# Binding the sheet face of a bacterial DUF4823 domain

This site on a bacterial DUF4823 domain-containing protein poses a problem of mixed chemistry. Its β-strands display aromatic and aliphatic side chains among charged groups, with loops at the margins. A partner must cover the nonpolar surface while compensating polar groups for the water they lose.

Target sequence: MKITVKMMELWLLLVTAAAWLGGCAGCGGYEKGARVTPAFVAAQGSRVYVHPPKDQKLSGWMETYIDMELEHLGFKPVESPAPGDLLAYYSYSYDWDEPSYIRDFMIVFKPYPGNDPALLASASCYHRCSCSFTQAGGQEVHHAFTALREELNALAGAAIPDSWR

Starting design, a 76-residue minibinder: MPPYLDFFAPSRPSRDRVRIFETDDSIFVFWPDGGVLQVLKDPDSTEEAFEVLREFLAENGLEEEFEEFLRDRERR

All structures and binding effects here are computed, not measured. Each candidate is made from the running best and compared with it. Mutations always belong to the binder, and target residues are identified as such.

## 1. Positions 7, 25, 28 and 32

Phenylalanine 7 to valine, aspartate 25 to asparagine, phenylalanine 28 to tryptophan and proline 32 to valine are together predicted to be strongly deleterious. Val32 preserves the proline's contacts, but Asn25 gives up a hydrogen bond to target Tyr89. The larger Trp28 reaches target Lys110 and Leu119, while binder Gln38 loses its hold on target Pro117 and Leu119, possibly through crowding.

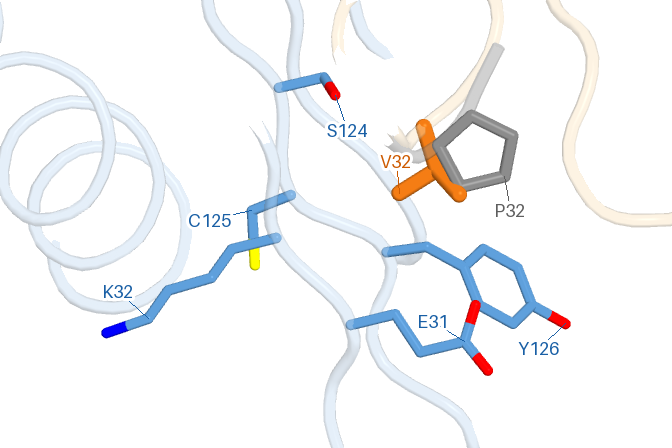
Proline 32 to valine near target Glu31, Ser124 and Tyr126, with the old side chain gray, the new one orange and target residues blue. Only one of the repeated predictions is pictured each time, with dashes for its possible hydrogen bonds; the discussion ignores those that don't recur across predictions.

## 2. Positions 18, 24, 28 and 30

Combining valine 18 to alanine, aspartate 24 to serine, phenylalanine 28 to tyrosine and phenylalanine 30 to isoleucine is predicted to be deleterious. Tyr28 adds a hydrogen bond to target Lys110. Ile30 keeps target Met106 but loses Ile107, Val108 and a backbone bond to Tyr126. No single mutation can be blamed.

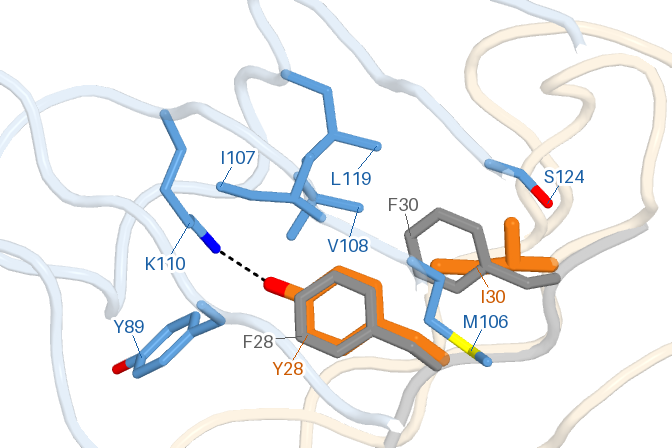
Phenylalanine 30 to isoleucine and phenylalanine 28 to tyrosine, with target Tyr89, Met106, Val108 and Lys110.

## 3. Position 4

Tyrosine 4 to glutamate is predicted to be neutral, so the running best stands. The ring in the binder's first strand only grazes target Pro117, and glutamate makes no lasting contact.

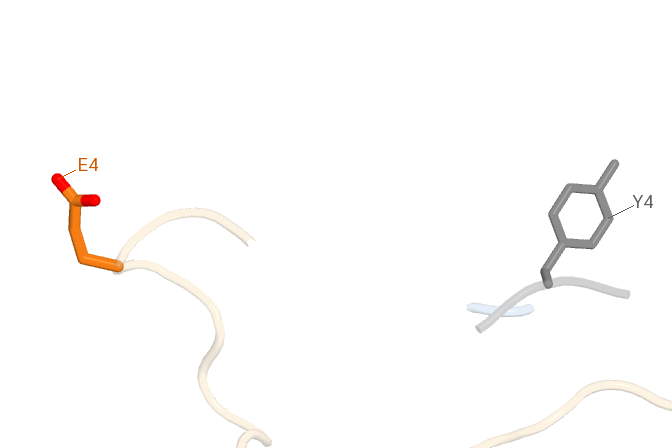
Tyrosine 4 to glutamate, with the old binder laid onto the new pose and no target residue close enough to draw.

## 4. Positions 6, 8, 33 and 40

With aspartate 6 to isoleucine, phenylalanine 8 to aspartate, aspartate 33 to valine and leucine 40 to isoleucine, the predicted effect is strongly deleterious. No reliable pose emerges. Plausibly, a carboxylate ill suits the place where Phe8 covered target Leu119, Leu120 and Ala121, and valine cannot replace Asp33's salt bridge to target Arg35.

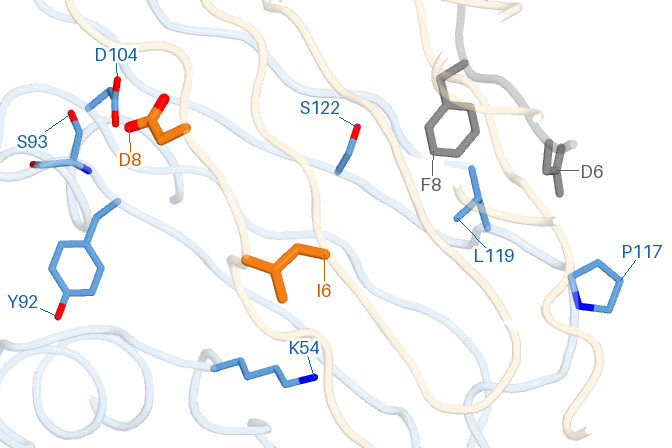
Phenylalanine 8 to aspartate and aspartate 6 to isoleucine, laid onto the earlier pose, with target Pro117, Leu119 and Ser122.

## 5. Position 25

Aspartate 25 to threonine is predicted to be neutral and is not retained. Threonine keeps the hydrogen bond to target Tyr89 and adds one to the backbone of target Gly114. This loop position apparently needs no charge.

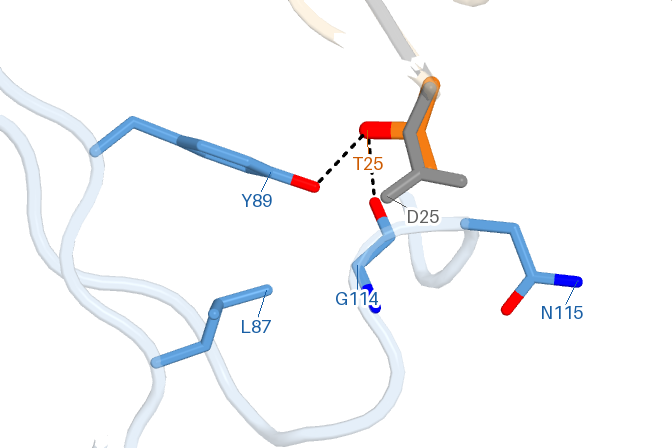
Aspartate 25 to threonine beside target Tyr89, Gly114 and Asn115.

## 6. Positions 8, 11, 19 and 21

Phenylalanine 8 to proline, serine 11 to aspartate, arginine 19 to threonine and phenylalanine 21 to isoleucine are jointly predicted to be deleterious. The pose shifts, and positions 8 and 11 disengage. In the second strand, short, uncharged Thr19 forfeits the salt bridge to target Asp104, and Ile21 keeps only target Ser91.

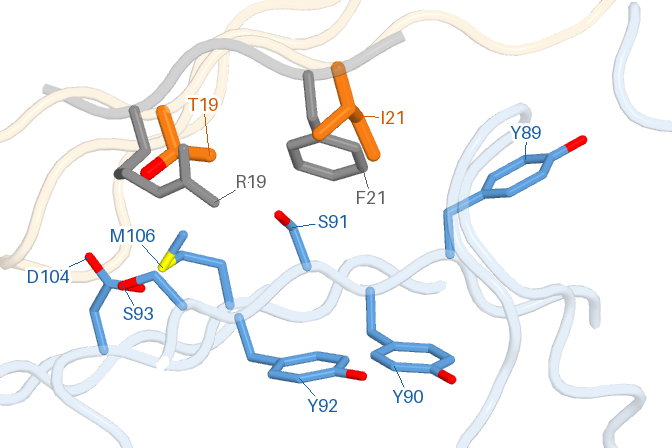
Arginine 19 to threonine and phenylalanine 21 to isoleucine, facing target Ser91, Asp104 and Met106.

## 7. Positions 7, 8, 12 and 17

The set of phenylalanine 7 to methionine, phenylalanine 8 to valine, arginine 12 to methionine and arginine 17 to lysine is predicted to be strongly deleterious. Val8 seems too short to reach the target patch around Leu119 and Ala121. Lys17 keeps its charge but loses the salt bridge to target Glu31, and the binder shifts.

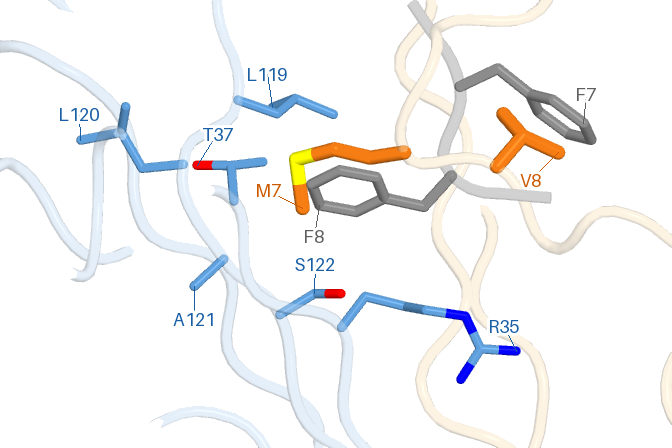
Phenylalanine 8 to valine and phenylalanine 7 to methionine, near target Arg35, Leu119 and Ala121.

## 8. Positions 6, 11, 25 and 28

For aspartate 6 to glutamate, serine 11 to tyrosine, aspartate 25 to histidine and phenylalanine 28 to leucine, the prediction is strongly deleterious. Tyr11 and His25 still touch the target but lose hydrogen bonds to its Arg35 and Tyr89, respectively. Leu28 no longer covers target Val108, and the pose moves, suggesting that the third strand benefits from a broader ring here.

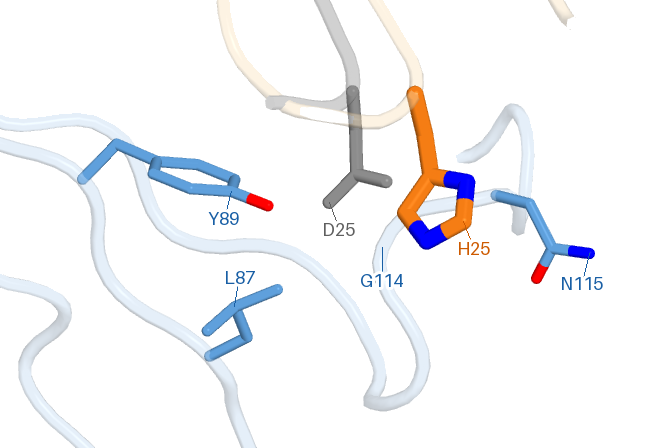
Aspartate 25 to histidine beside target Tyr89, Gly114 and Asn115.

## 9. Position 21

Phenylalanine 21 to isoleucine, on its own, is predicted to be deleterious. The ring spans target Tyr90, Ser91 and Met106, whereas isoleucine reaches only Ser91. Both side chains are hydrophobic, so shape and reach probably make the difference.

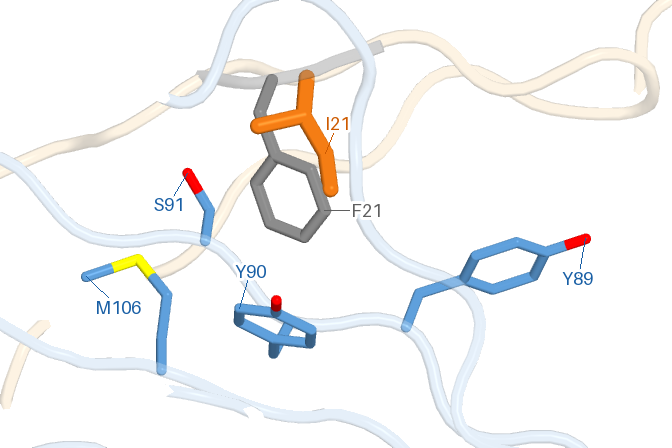
Phenylalanine 21 to isoleucine against target Tyr90, Ser91 and Met106.

## 10. Positions 1, 6, 8 and 9

Methionine 1 to glycine, aspartate 6 to glutamine, phenylalanine 8 to leucine and alanine 9 to glycine are together predicted to be beneficial, giving a new running best. Gln6 extends to target Pro117. Leu8 retains target Arg35, Thr37, Leu119 and Ala121, so it appears long enough to replace the ring. Gly9 loses a backbone bond to target Arg35, and Gly1 remains out of contact. The credit cannot be divided.

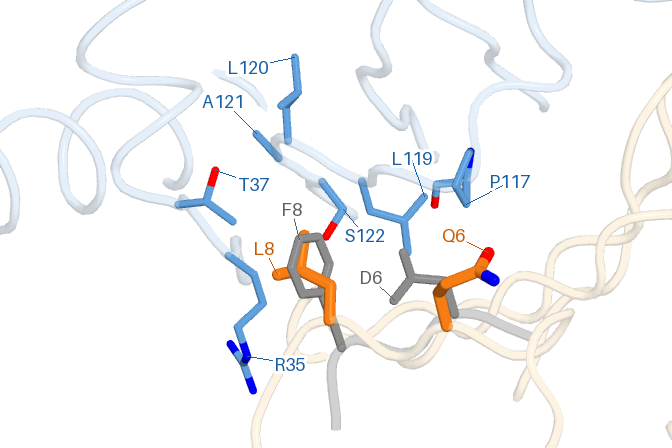
Phenylalanine 8 to leucine and aspartate 6 to glutamine, with target Arg35, Pro117, Leu119 and Ala121.

## 11. Positions 9, 25, 33 and 34

Glycine 9 to aspartate, aspartate 25 to asparagine, aspartate 33 to serine and glycine 34 to phenylalanine are predicted to be strongly deleterious as a group. Asp9 gains a salt bridge to target Arg35, but Ser33 loses its own, along with backbone bonds to target Ala34 and Arg35. Phe34 loses the bond to target Ser122. A bulky ring may prevent the close approach that glycine allows.

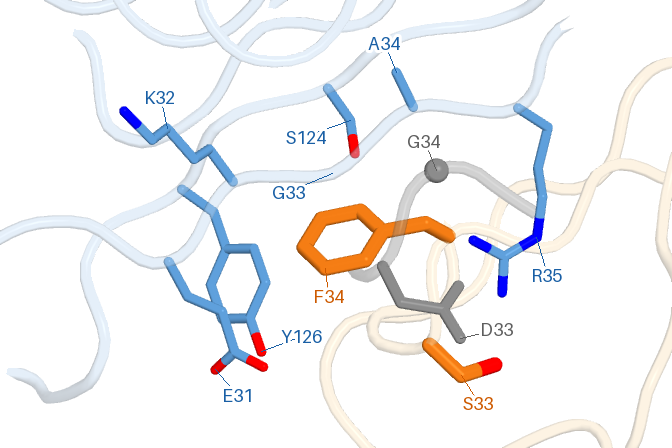
Glycine 34 to phenylalanine and aspartate 33 to serine, near target Ala34, Arg35 and Ser124.

## 12. Positions 8, 12, 17 and 26

Introducing leucine 8 to arginine, arginine 12 to alanine, arginine 17 to phenylalanine and serine 26 to alanine is predicted to be deleterious. Arg8 abandons the nonpolar patch and only brushes target Arg35, whose like charge may repel it. Phe17 still rests on target Tyr126 but cannot donate a side-chain hydrogen bond to the backbone of target His127.

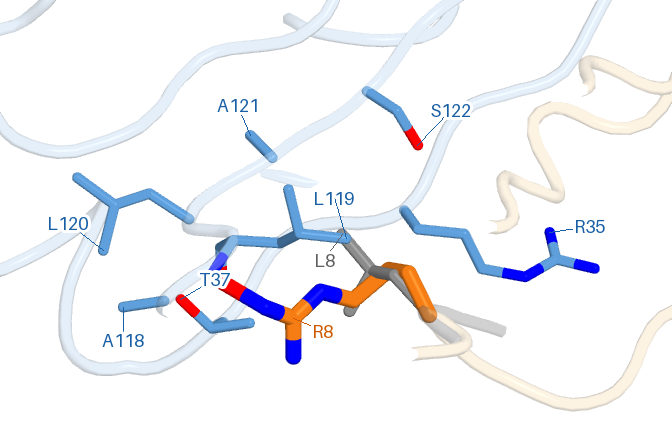
Leucine 8 to arginine near target Arg35, Thr37, Leu119 and Ala121.

## 13. Position 25

Aspartate 25 to valine is predicted to be neutral, leaving the running best unchanged. Valine keeps contact with target Gly114 and Asn115 and adds Tyr89. Like threonine, it suggests that small branched side chains fit here, polar or not.

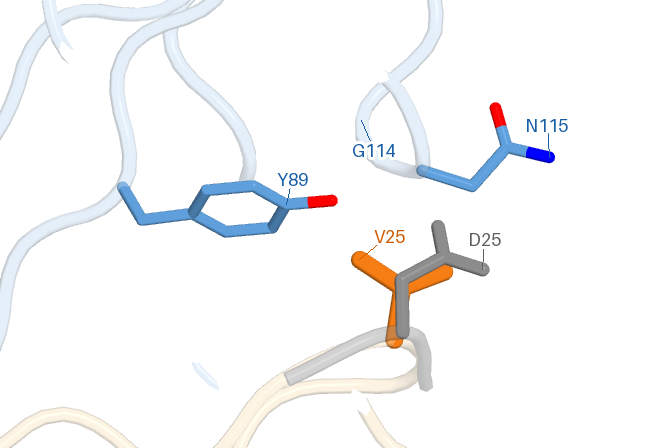
Aspartate 25 to valine beside target Tyr89, Gly114 and Asn115.

## 14. Position 4

Tyrosine 4 to glutamate is predicted to be beneficial in this background and joins the running best. Neither side chain touches the target steadily. Elsewhere, Asp25 regains its bond to target Tyr89 while Gln6 leaves target Leu119. The contacts do not explain why a previously neutral mutation now helps.

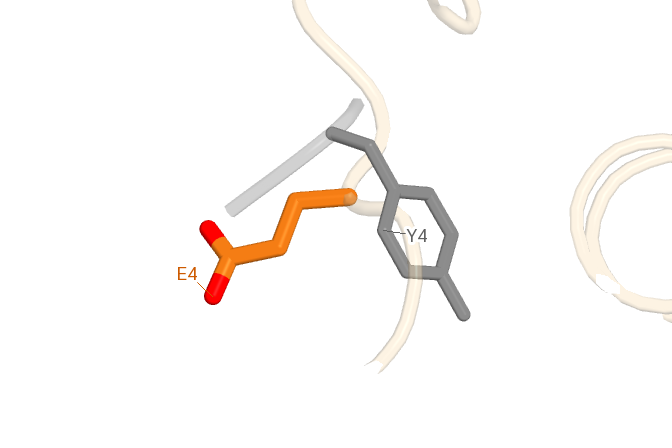
Tyrosine 4 to glutamate, with no target residue close enough to draw.

## 15. Positions 19, 21, 38 and 40

Arginine 19 to glycine, phenylalanine 21 to glutamine, glutamine 38 to lysine and leucine 40 to phenylalanine yield a strongly deleterious prediction, with no trustworthy pose. The set removes the salt bridge to target Asp104 and the ring over target Met106. It also puts a positive charge where Gln38 hydrogen-bonded to target Lys110. Any of these could contribute.

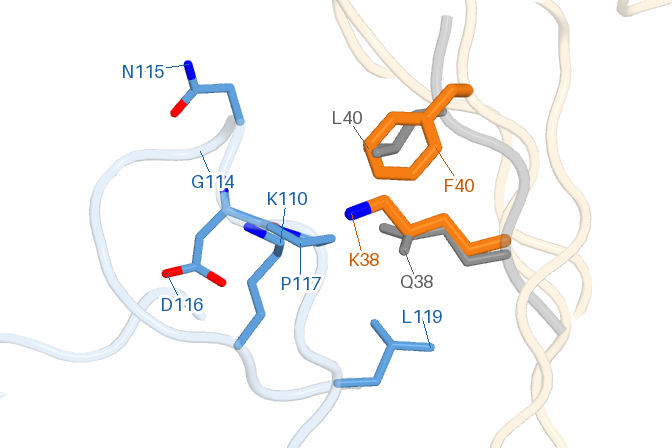
Glutamine 38 to lysine and leucine 40 to phenylalanine, near target Lys110, Asn115 and Pro117.

## 16. Positions 15, 30, 41 and 60

Arginine 15 to serine, phenylalanine 30 to valine, lysine 41 to arginine and asparagine 60 to arginine are jointly predicted to be beneficial, and all are carried forward. Ser15 grazes target Glu31, and Arg41 and Arg60 make no steady contact. Val30 keeps only target Met106, as Ile30 did in candidate 2, so losing the ring need not be costly. Binder Pro32 gains a backbone bond to target Ser124, and Asp25 one to the backbone of target Asn115. A closer backbone fit is possible, but the cause remains uncertain.

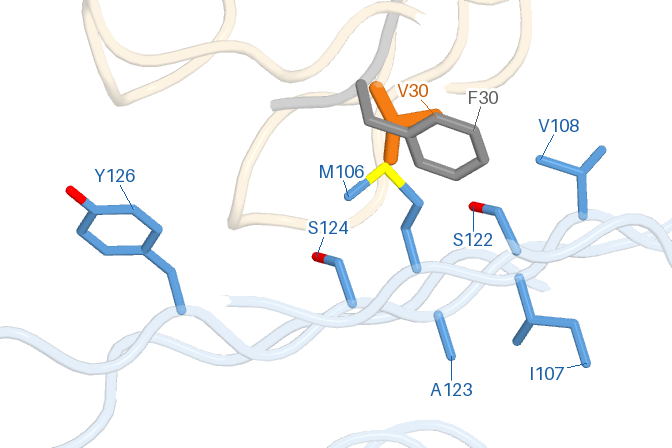
Phenylalanine 30 to valine over target Met106, Val108 and Tyr126.

## 17. Positions 9, 22, 25 and 76

Glycine 9 to glutamine, glutamate 22 to lysine, aspartate 25 to methionine and arginine 76 to isoleucine are predicted to be strongly deleterious in combination. The binder finds no dependable pose. Lys22 would bring like charge near target Lys54, and Ile76 cannot keep the salt bridge to target Asp55, so poorer charge matching may contribute.

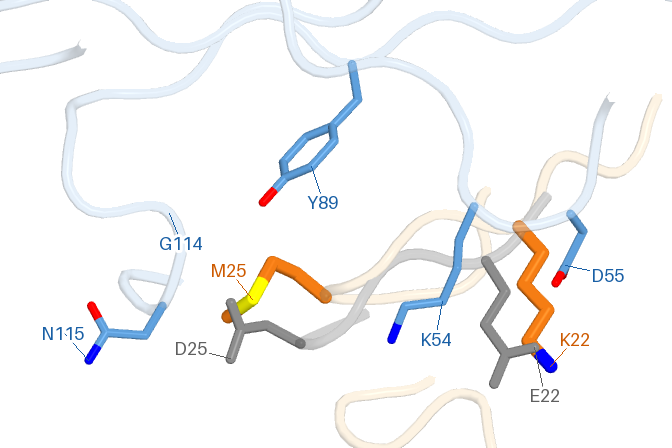
Aspartate 25 to methionine and glutamate 22 to lysine, with target Lys54, Tyr89 and Asn115.

## 18. Positions 6, 23, 32 and 76

The combination of glutamine 6 to isoleucine, threonine 23 to isoleucine, proline 32 to tyrosine and arginine 76 to tyrosine is predicted to be deleterious and is not kept. Both isoleucines add packing, and Tyr32 hydrogen-bonds to target Asp104. However, Tyr76 loses target Asp55, and binder Arg19 leaves target Tyr126, perhaps displaced by the ring at 32.

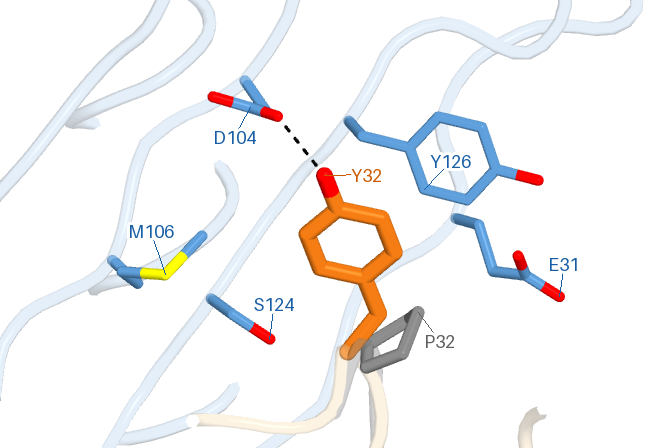
Proline 32 to tyrosine among target Glu31, Asp104, Met106 and Tyr126.

## What the target asks of a binder

The overall best is candidate 16, which also carries the mutations of candidates 10 and 14. It is predicted to bind far better than the start, with a confidently modelled interface.

Final sequence: GPPELQFLGPSRPSSDRVRIFETDDSIFVVWPDGGVLQVLRDPDSTEEAFEVLREFLAERGLEEEFEEFLRDRERR

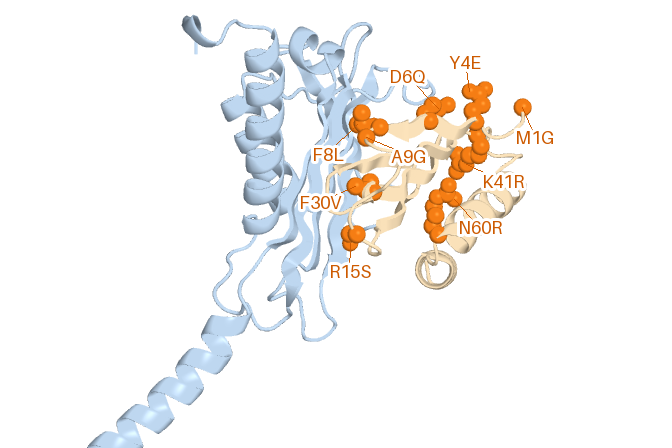
The final complex, with the target pale blue, the binder pale orange and side chains that differ from the start as orange spheres.

The predictions favor nonpolar cover of the target's sheet, supplied by binder Phe21 over Tyr89, Ser91 and Met106, and by binder Phe28 over Tyr89, Val108 and Lys110. Binder position 8 suits leucine or phenylalanine against target Leu119 and Ala121, while valine can suffice at 30. The evidence is most direct for Phe21, since the others change only in groups.

They also favor keeping binder Trp31 through Gly34, whose backbone bonds to target Gly33, Ala34, Arg35, Ser122 and Ser124. Around this core, binder Asp33 pairs with target Arg35, Arg76 with target Asp55, and Asp24 with target Lys54. Binder Arg17 and Arg19 lie against target Tyr126, Gln38 bonds to target Lys110, and Leu40 rests on target Pro117. Position 25 accepts aspartate, threonine or valine.

The predictions argue against isoleucine at 21 and, less directly, against short or charged residues at 8, bulk at 34, and positive charge facing the target's lysines. Added contacts alone do not ensure a better predicted binder.